The target is an ABC transporter ATP-binding protein from Actinomycetes.

Target sequence: MTDHVIAHAFSYRHASRRKPALVDLALKISRGERVLLLGASGSGKSTLLAAIAGVLADEDGEHSGELQVSGTPGMVLPDPDSQVISSRVGDDVAFGCENMCVPRDQIWPRVTQALAQVGLDLPLDHPTSELSGGQKQRLALAGVIALGADIVLLDEP

Starting minibinder sequence: SNPNMLIIPQLADGDVVEIFFPAEMFPGADTFLDQLKVMYRRLRRMRKQLDPDEDAVEYRAVELAMRILKRFIGDDLDDN

This is the structural model for those sequences.
């Protein structure tokens, strides 16, 4: 359909907190739409990103309303060193595909295409230890693209 | 590919600013990197329209968004 993320009267309170992190959130993000949602710490930003990414466990809190996410989310964390998994560029980008059991004949074309999508023109066997911080940021983005994420979440420090 | 993108940078004093980039803004942007550049240039134009004192919240939000995108764009941005 045309929508990727729909929140309707969505509220969430962490079990460890008295105050809700999100109260009656209304949000609609369409396919192909780019959205910068800017808010202060304490506005429920991390909770919203975790909810969209599908990583809030049921025992972690209570919710009401609806949050519908259509598509595969992928998050790029702000610390580039913490995102690097493998010692070689190609293996690092391939990591999510291998975990999702993508057929082997599809993995390396996805890796090559993802690297091109982020402008990281390096051999697949290039050491990740030689990358700059900016190159590690692009590497993490390539990994999310190679996995097939429809919704790319860029978190900030 | 045209993934949605959601960036939630931290602003002081609990303010929330939403900036939408509709899909029709990206014709000819063949790579994801090119799409980030389109977003960055739009934010730069928006910043020129904002008064840093009278529009302080929006101005700081736009500058923060530009800084986030720049981490991925690096020096590849043309200045058109």
């Amino acid at each position: 359909m045309t929508d990727h993320v729909i929140a309707h009267a969505f509220s969430y309170r962490h079990a460890s907190r008295r105050k809700p992190a999100l109260v009656d959130l209304a949000l609609k993000i369409s396919r192909g739409e780019r959205v910068l949602l800017l808010g202060a710490s304490g506005s429920g930003k991390s909770t919203l990103l975790a909810a969209i990414a599908g990583v809030l466990a049921d025992e972690d809190g209570e919710h009401s309303g609806e949050l519908q996410v259509s598509g595969t989310p992928g998050m790029v964390l702000p610390d580039p060193d913490s995102q690097v998994i493998s010692s070689r560029v190609g293996d690092d980008v391939a990591f999510g595909c291998e975990n999702m059991c993508v057929p082997r004949d599809q993995i390396w074309p996805r890796v090559t295409q993802a690297l091109a999508q982020v402008g990281l023109d390096l051999p697949l066997d290039h050491p990740t230890s030689e990358l700059s911080g900016g190159q590690k940021q692009r590497l993490a983005l390539a990994g999310v693209i190679a996995l097939g994420a429809d919704i790319v979440l860029l978190d900030e420090p | 590919s045209n993934p949605n993108m959601l960036i939630i940078p931290q602003l002081a004093d609990g303010d929330v600013v939403e900036i939408f980039f509709p899909a029709e803004m990206f014709p000819g942007a063949d790579t994801f990197l090119d799409q980030l550049k389109v977003m960055y240039r739009r934010l730069r134009r928006m910043r020129k329209q904002l008064d840093p004192d009278e529009d302080a919240v929006e101005y700081r939000a736009v500058e923060l968004a530009m800084r986030i995108l720049k981490r991925f764009i690096g020096d590849d941005l043309d200045d058109n």

All structures here are computed, and every effect on binding is a judgment drawn from a predicted interface, not a measurement.

## Round 1: Pro3, Pro22 and Ile73

The starting binder, our first template, receives proline 3 to glutamine, proline 22 to serine and isoleucine 73 to aspartate. Pro3 rests against target Asp150 and Val152, Pro22 grazes Gly32 and Glu33, and the backbones of Pro3 and Ile73 hydrogen-bond to target Arg34 and Arg138, respectively.

The variant ranks lower and is dropped. It cannot be placed reliably on the target, so contacts offer no explanation.

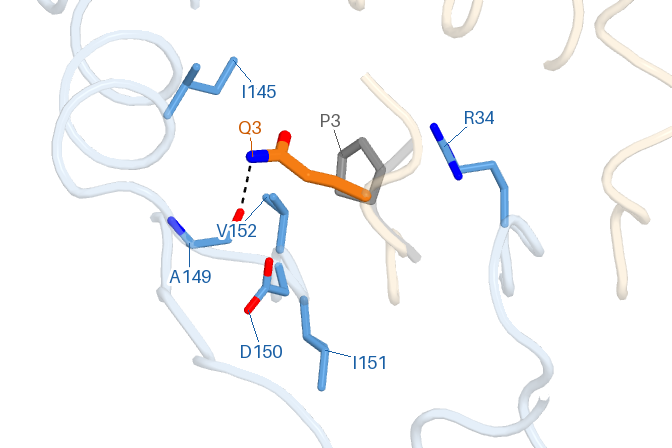
Proline 3 to glutamine near target Arg34, Asp150 and Val152, with the old side chain gray, the new one orange and target residues blue. Here and below, any dashes link polar atoms that lie close in one sampled model; the discussion ignores those that don't recur across predictions.

## Round 2: Leu6, Ile8 and Leu36

The binder's first strand takes leucine 6 to tyrosine and isoleucine 8 to glutamine, and its first helix takes leucine 36 to tryptophan. Leu6 lies against target Val35 and Leu153, Ile8 against Leu37, Lys45 and Leu49, and binder Leu36 just reaches Leu141.

Predicted binding is about the same, so the template stays. In a shifted pose, Tyr6 and Gln8 make little contact, while Trp36 packs against target Leu141. Gains may offset losses.

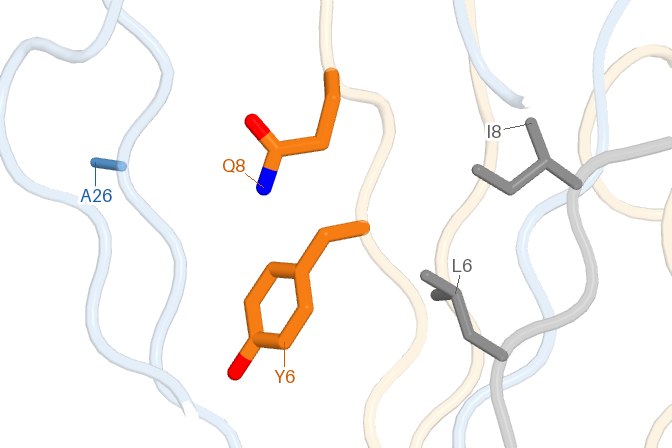
Isoleucine 8 to glutamine and leucine 6 to tyrosine, with target Ala26 and the old binder overlaid on the new pose.

## Round 3: Pro9, Gln10 and Asp76

The binder substitutions are proline 9 to valine, glutamine 10 to methionine and aspartate 76 to glutamate. Pro9 contacts target Leu38 and Gly39, Gln10 touches Ser41, and Asp76 forms a salt bridge with Arg138.

This combination is predicted to improve binding and becomes the template. Val9 packs against target Leu37, Lys45 and Leu49 and pairs its backbone with Leu154 and Glu156. Met10 covers target Leu36 and Leu38, and Glu76 keeps the salt bridge. Unlike proline, valine has a backbone NH for strand pairing, and methionine suits a leucine-rich surface. Either could contribute, but neither is tested alone.

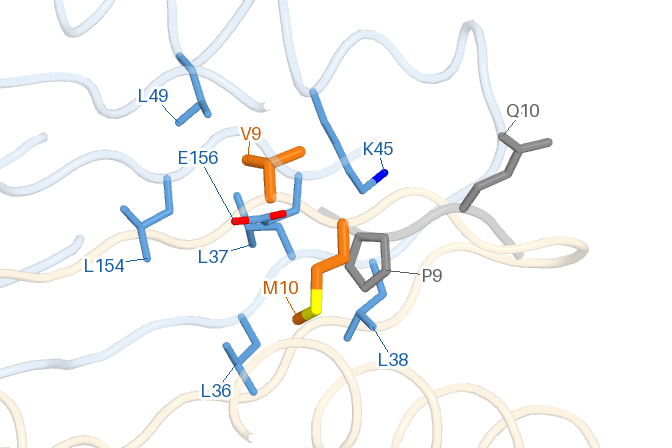
Proline 9 to valine and glutamine 10 to methionine among target Leu36, Leu37, Leu38 and Leu49, with the old binder overlaid.

## Round 4: Leu6

Next comes leucine 6 to tryptophan. This strand residue now pairs its backbone with target Glu33 and Val35 and leans on Arg34, Val152 and Leu154.

The ranking hardly moves, and Leu6 is retained. Trp6 preserves the pairing and reaches target Leu141 and Ile145, but leaves Leu154. The larger ring seems to trade one hydrophobic contact for another.

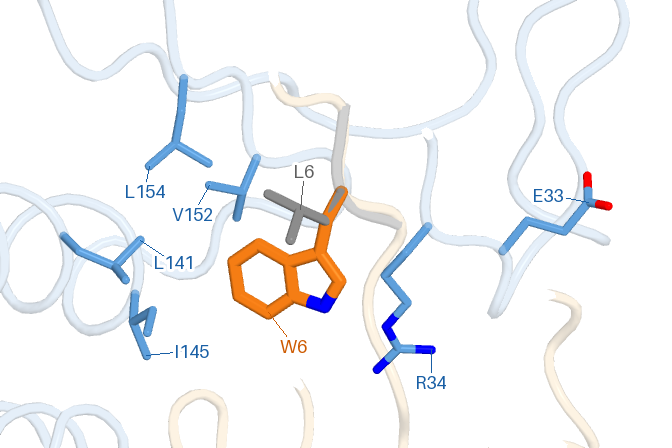
Leucine 6 to tryptophan beside target Arg34, Leu141, Ile145 and Val152.

## Round 5: Arg71

In the binder's second helix, the substitution is arginine 71 to histidine. Arg71 touches target Gln137 and forms a salt bridge with Glu156.

No clear change in binding is predicted, and the template stands. The shorter, mostly neutral His71 gives up the salt bridge and meets target Gly134, suggesting that this charge pair is dispensable here.

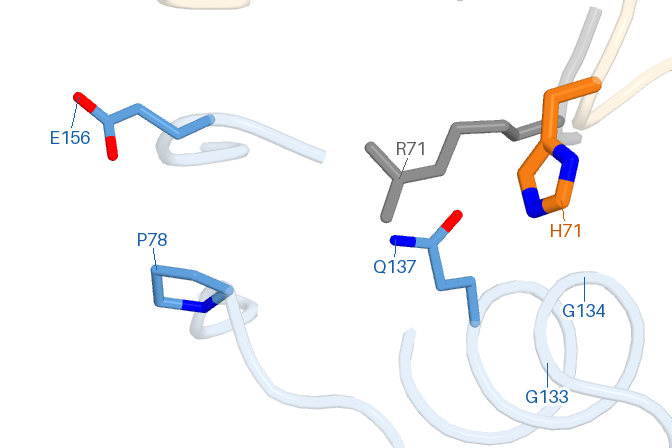
Arginine 71 to histidine near target Gly134, Gln137 and Glu156.

## Round 6: Leu33, Met39 and Phe72

The binder's helices receive leucine 33 to glutamine, methionine 39 to tryptophan and phenylalanine 72 to leucine. Leu33 packs against target Val118 and Arg138, Met39 against Arg34 and Leu36, and Phe72 against Gln137, Leu141 and Leu154.

The variant is predicted to bind worse and is set aside. Trp39 keeps the same partners, but Gln33 loses target Arg138 and Leu72 retains only Gln137. Reduced hydrophobic coverage is a plausible cause, though the substitutions cannot be separated.

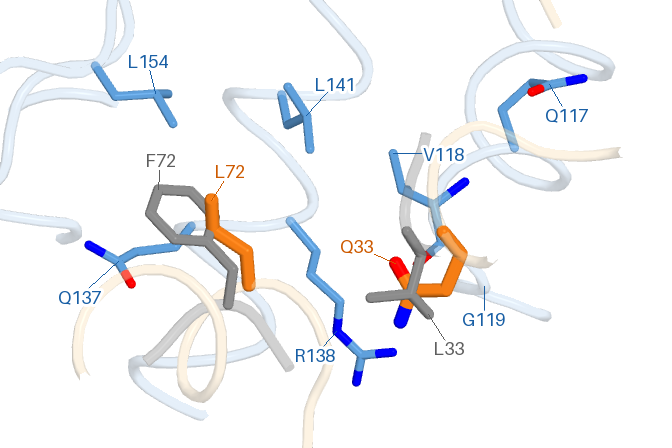
Phenylalanine 72 to leucine and leucine 33 to glutamine near target Val118, Arg138, Leu141 and Leu154.

## Round 7: Pro22

Proline 22 to isoleucine alters a binder loop residue that only brushes target Gly32 and Glu33.

This design ranks lower, so the proline stays. Ile22 is similarly peripheral, beside target Arg34 and Val35, yet distant contacts change, including the loss of binder Asn4's hydrogen bonds to target Asp3 and Arg31. Proline may matter by restraining the loop's shape.

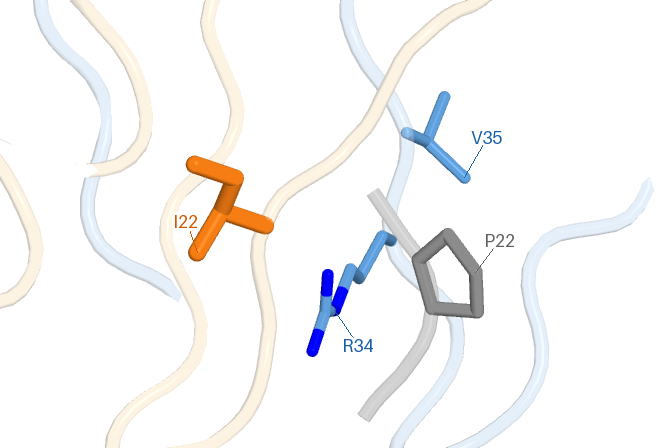
Proline 22 to isoleucine beside target Arg34 and Val35, with the old binder overlaid.

## Round 8: Met5, Ile7 and Ile68

This round combines methionine 5 to glutamine, isoleucine 7 to methionine and isoleucine 68 to leucine. Binder Met5 nestles among target Val5, Ile29 and Ile151, and Ile7 among Ile29, Leu49 and Leu153; both also make backbone hydrogen bonds. Ile68 touches target Glu156.

Together they are predicted to impair binding and are discarded. The pose moves, leaving Gln5 and Met7 without stable partners, although Leu68 adds target Leu38. Polar glutamine may fit the hydrophobic site poorly, but its effect is not isolated.

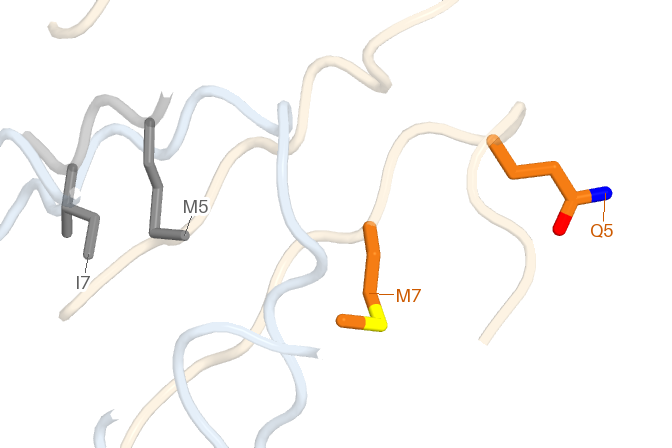
Methionine 5 to glutamine and isoleucine 7 to methionine, with the old binder overlaid and no target residue close enough to draw.

## Round 9: Ile7, Gly28 and Leu43

Isoleucine 7 to methionine now accompanies glycine 28 to glutamate and leucine 43 to methionine. Binder Ile7 sits against target Ile29, Leu49 and Leu153, Gly28 is in a loop with no lasting contact, and Leu43 touches target Leu36.

The design ranks higher and becomes the template. The pose shifts: Met7 meets target Leu38, and the backbones of binder Asn4 and Leu6 pair with Arg34. Neither Glu28 nor Met43 holds a steady contact. The gain may come from the realigned strand, and since round 8 also included Met7, its effect is hard to separate from its companions'.

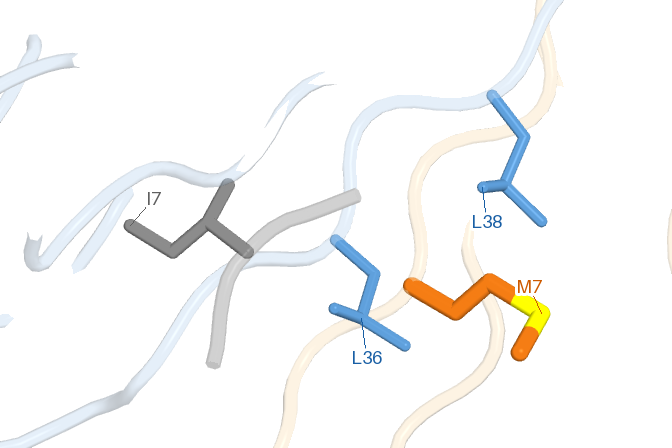
Isoleucine 7 to methionine beside target Leu36 and Leu38, with the old binder overlaid.

## Round 10: Met10, Met39 and Ala65

The binder takes methionine 10 to phenylalanine, methionine 39 to serine and alanine 65 to leucine. Met10 now contacts target Leu37, Ser43, Lys45 and Leu48 and pairs its backbone with Leu38 and Ala40. Met39 covers target Leu36, and Ala65 skims Leu38.

Predicted binding is far worse, and the template is unchanged. In the altered pose, Phe10 keeps only target Leu37 and Leu48, while Ser39 and Leu65 have no steady partners. A rigid ring may fit less well than flexible methionine, and serine is probably too small to cover target Leu36.

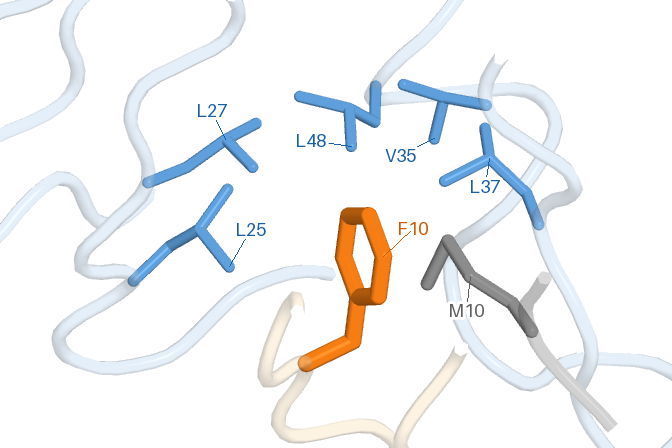
Methionine 10 to phenylalanine near target Leu37 and Leu48, with the old binder overlaid.

## Round 11: Arg67

Arginine 67 to asparagine changes a residue in the binder's second helix that forms a salt bridge with target Glu156.

The variant ranks far lower and is not kept. Short, neutral Asn67 makes no lasting contact, the pose shifts, and binder Asn4 and Leu6 lose their strand pairing. Unlike the bridge from Arg71 in the earlier template, this one appears to anchor the whole arrangement.

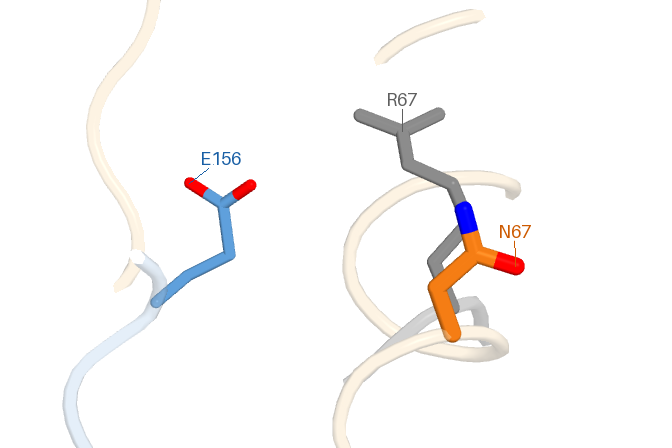
Arginine 67 to asparagine, with target Glu156.

## Round 12: Phe20

On the binder's second strand, phenylalanine 20 to proline replaces a ring that only grazes target Glu33.

The substitution is predicted to improve binding and joins the template. Pro20 has no steady target contact, so the interface does not explain the gain. Proline might favor a useful local backbone shape.

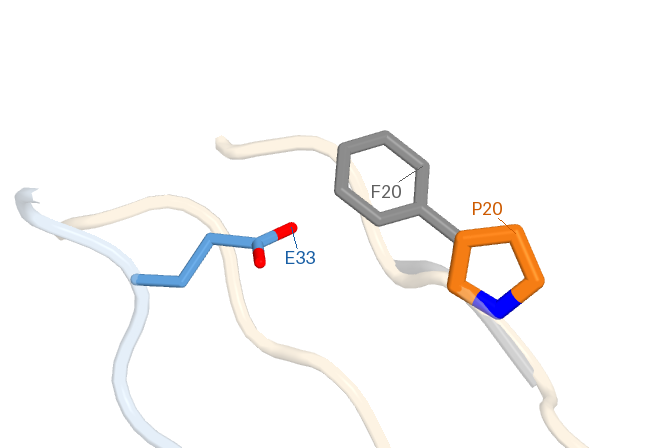
Phenylalanine 20 to proline near target Glu33.

## Round 13: Leu11

Leucine 11 to alanine shortens a residue on the binder's first strand that lightly touches target Ala40 and Ser43.

The design is predicted to bind worse, so Leu11 remains. The Ala11 backbone hydrogen-bonds to target Glu156, but the pose changes and binder Asn4, Met5 and Leu6 lose their hold on Arg34. Leucine's bulk may help keep the strand aligned despite its light contact.

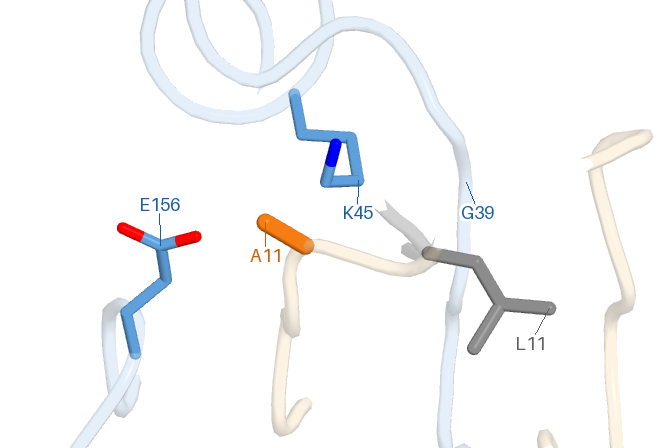
Leucine 11 to alanine near target Gly39, Lys45 and Glu156, with the old binder overlaid.

## Round 14: Met7, Met43 and Glu76

Methionine 7 to isoleucine, methionine 43 to leucine and glutamate 76 to aspartate restore starting residues. Binder Met7 touches target Leu38, Met43 has no regular partner, and Glu76 pairs with Arg138.

The variant ranks about level with the template, which is kept. Ile7 packs against target Leu36 and Leu38, Leu43 has no steady contact, and Asp76 preserves the salt bridge. These similar side chains seem interchangeable here, though they came in with earlier gains.

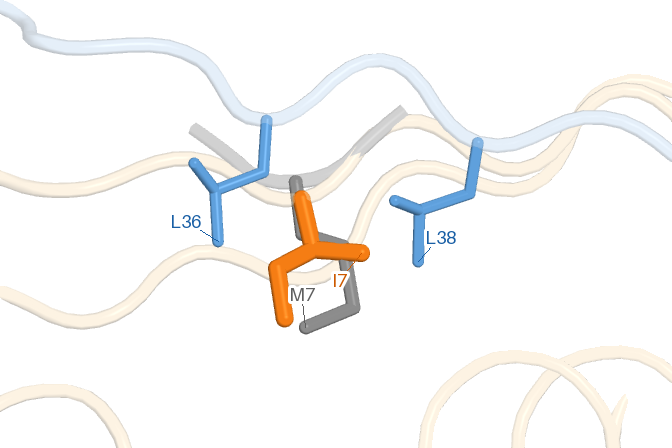
Methionine 7 to isoleucine beside target Leu36 and Leu38.

## Round 15: Val9, Ala65 and Ile68

The binder receives valine 9 to tryptophan, alanine 65 to leucine and isoleucine 68 to tyrosine. Val9 and Ala65 lie at the edge of target Leu38, while Ile68 fits against Leu38, Leu154, Asp155 and Glu156.

The set is predicted to impair binding severely and is dropped. As the pose shifts, Trp9 meets target Val35, Leu65 brushes Leu36, and Tyr68 reaches Leu36 but loses Leu38 and Asp155. Every side chain grows, so crowding around target Leu38 is a plausible cause. Leu65 also appears in round 10, but never alone.

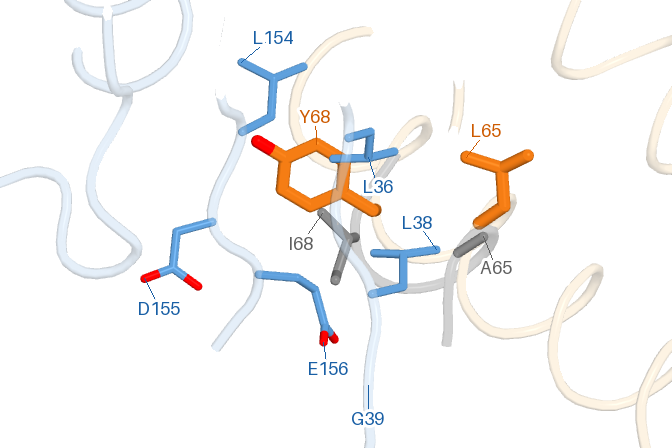
Isoleucine 68 to tyrosine and alanine 65 to leucine near target Leu36, Leu38, Leu154 and Glu156.

## Round 16: Leu6, Ala12 and Leu69

The substitutions are leucine 6 to arginine, alanine 12 to leucine and leucine 69 to arginine. Binder Leu6 pairs its backbone with target Arg34 and Leu36, Ala12 skirts the loop from Ala40 to Ser43, and Leu69 just reaches target Leu36.

This variant ranks far lower and is discarded. No dependable pose emerges, so the cause is uncertain. Tyrosine and tryptophan were tolerated at position 6 in earlier templates, hinting that charge, more than size, may be unwelcome there.

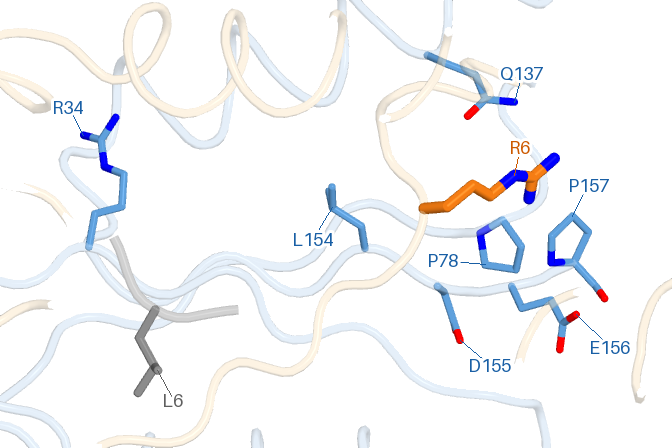
Leucine 6 to arginine near target Arg34 and Leu154, with the variant laid onto the template's pose.

## The resulting design

The best design is the template from round 12, which ranks far higher than the start and has a confidently predicted interface. It carries Met7, Val9, Met10, Pro20, Glu28, Met43 and Glu76.

Final sequence: SNPNMLMIVMLADGDVVEIPFPAEMFPEADTFLDQLKVMYRRMRRMRKQLDPDEDAVEYRAVELAMRILKRFIGDELDDN

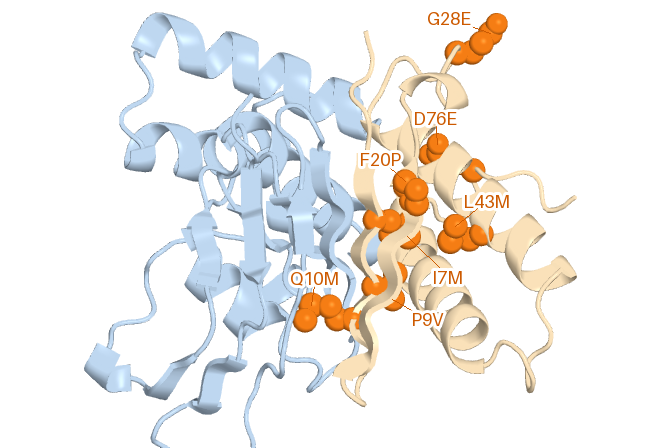
The final complex, with the target pale blue, the binder pale orange and side chains that differ from the start as orange spheres.

## What the target wants

The predictions favor a binder strand that pairs with the target from Arg34 to Ala40, through the backbones of binder positions 4, 6, 8 and 10. Hydrophobic side chains line it: Ile8 against target Leu27, Ile29, Val35 and Leu37, Met10 against Leu37 and Leu48, and methionine or isoleucine at position 7 against Leu38.

The binder's helices supply further nonpolar packing: Leu33 on target Val118, Met39 on Leu36, Ile68 on Leu38 and Leu154, and aromatic Phe32 and Phe72 on Leu141, although Phe32 is never varied. The best-supported charge pair is binder Arg67 with target Glu156. Either acidic residue at binder position 76 pairs with target Arg138.

The predictions also favor binder Leu11, Pro20 and Pro22, despite their scant contact. They argue against neutralizing Arg67 and, less certainly because the substitutions came in groups, against extra bulk at positions 9, 10, 65 and 68, smaller or more polar residues at 33, 39 and 72, and arginine at 6 or 69.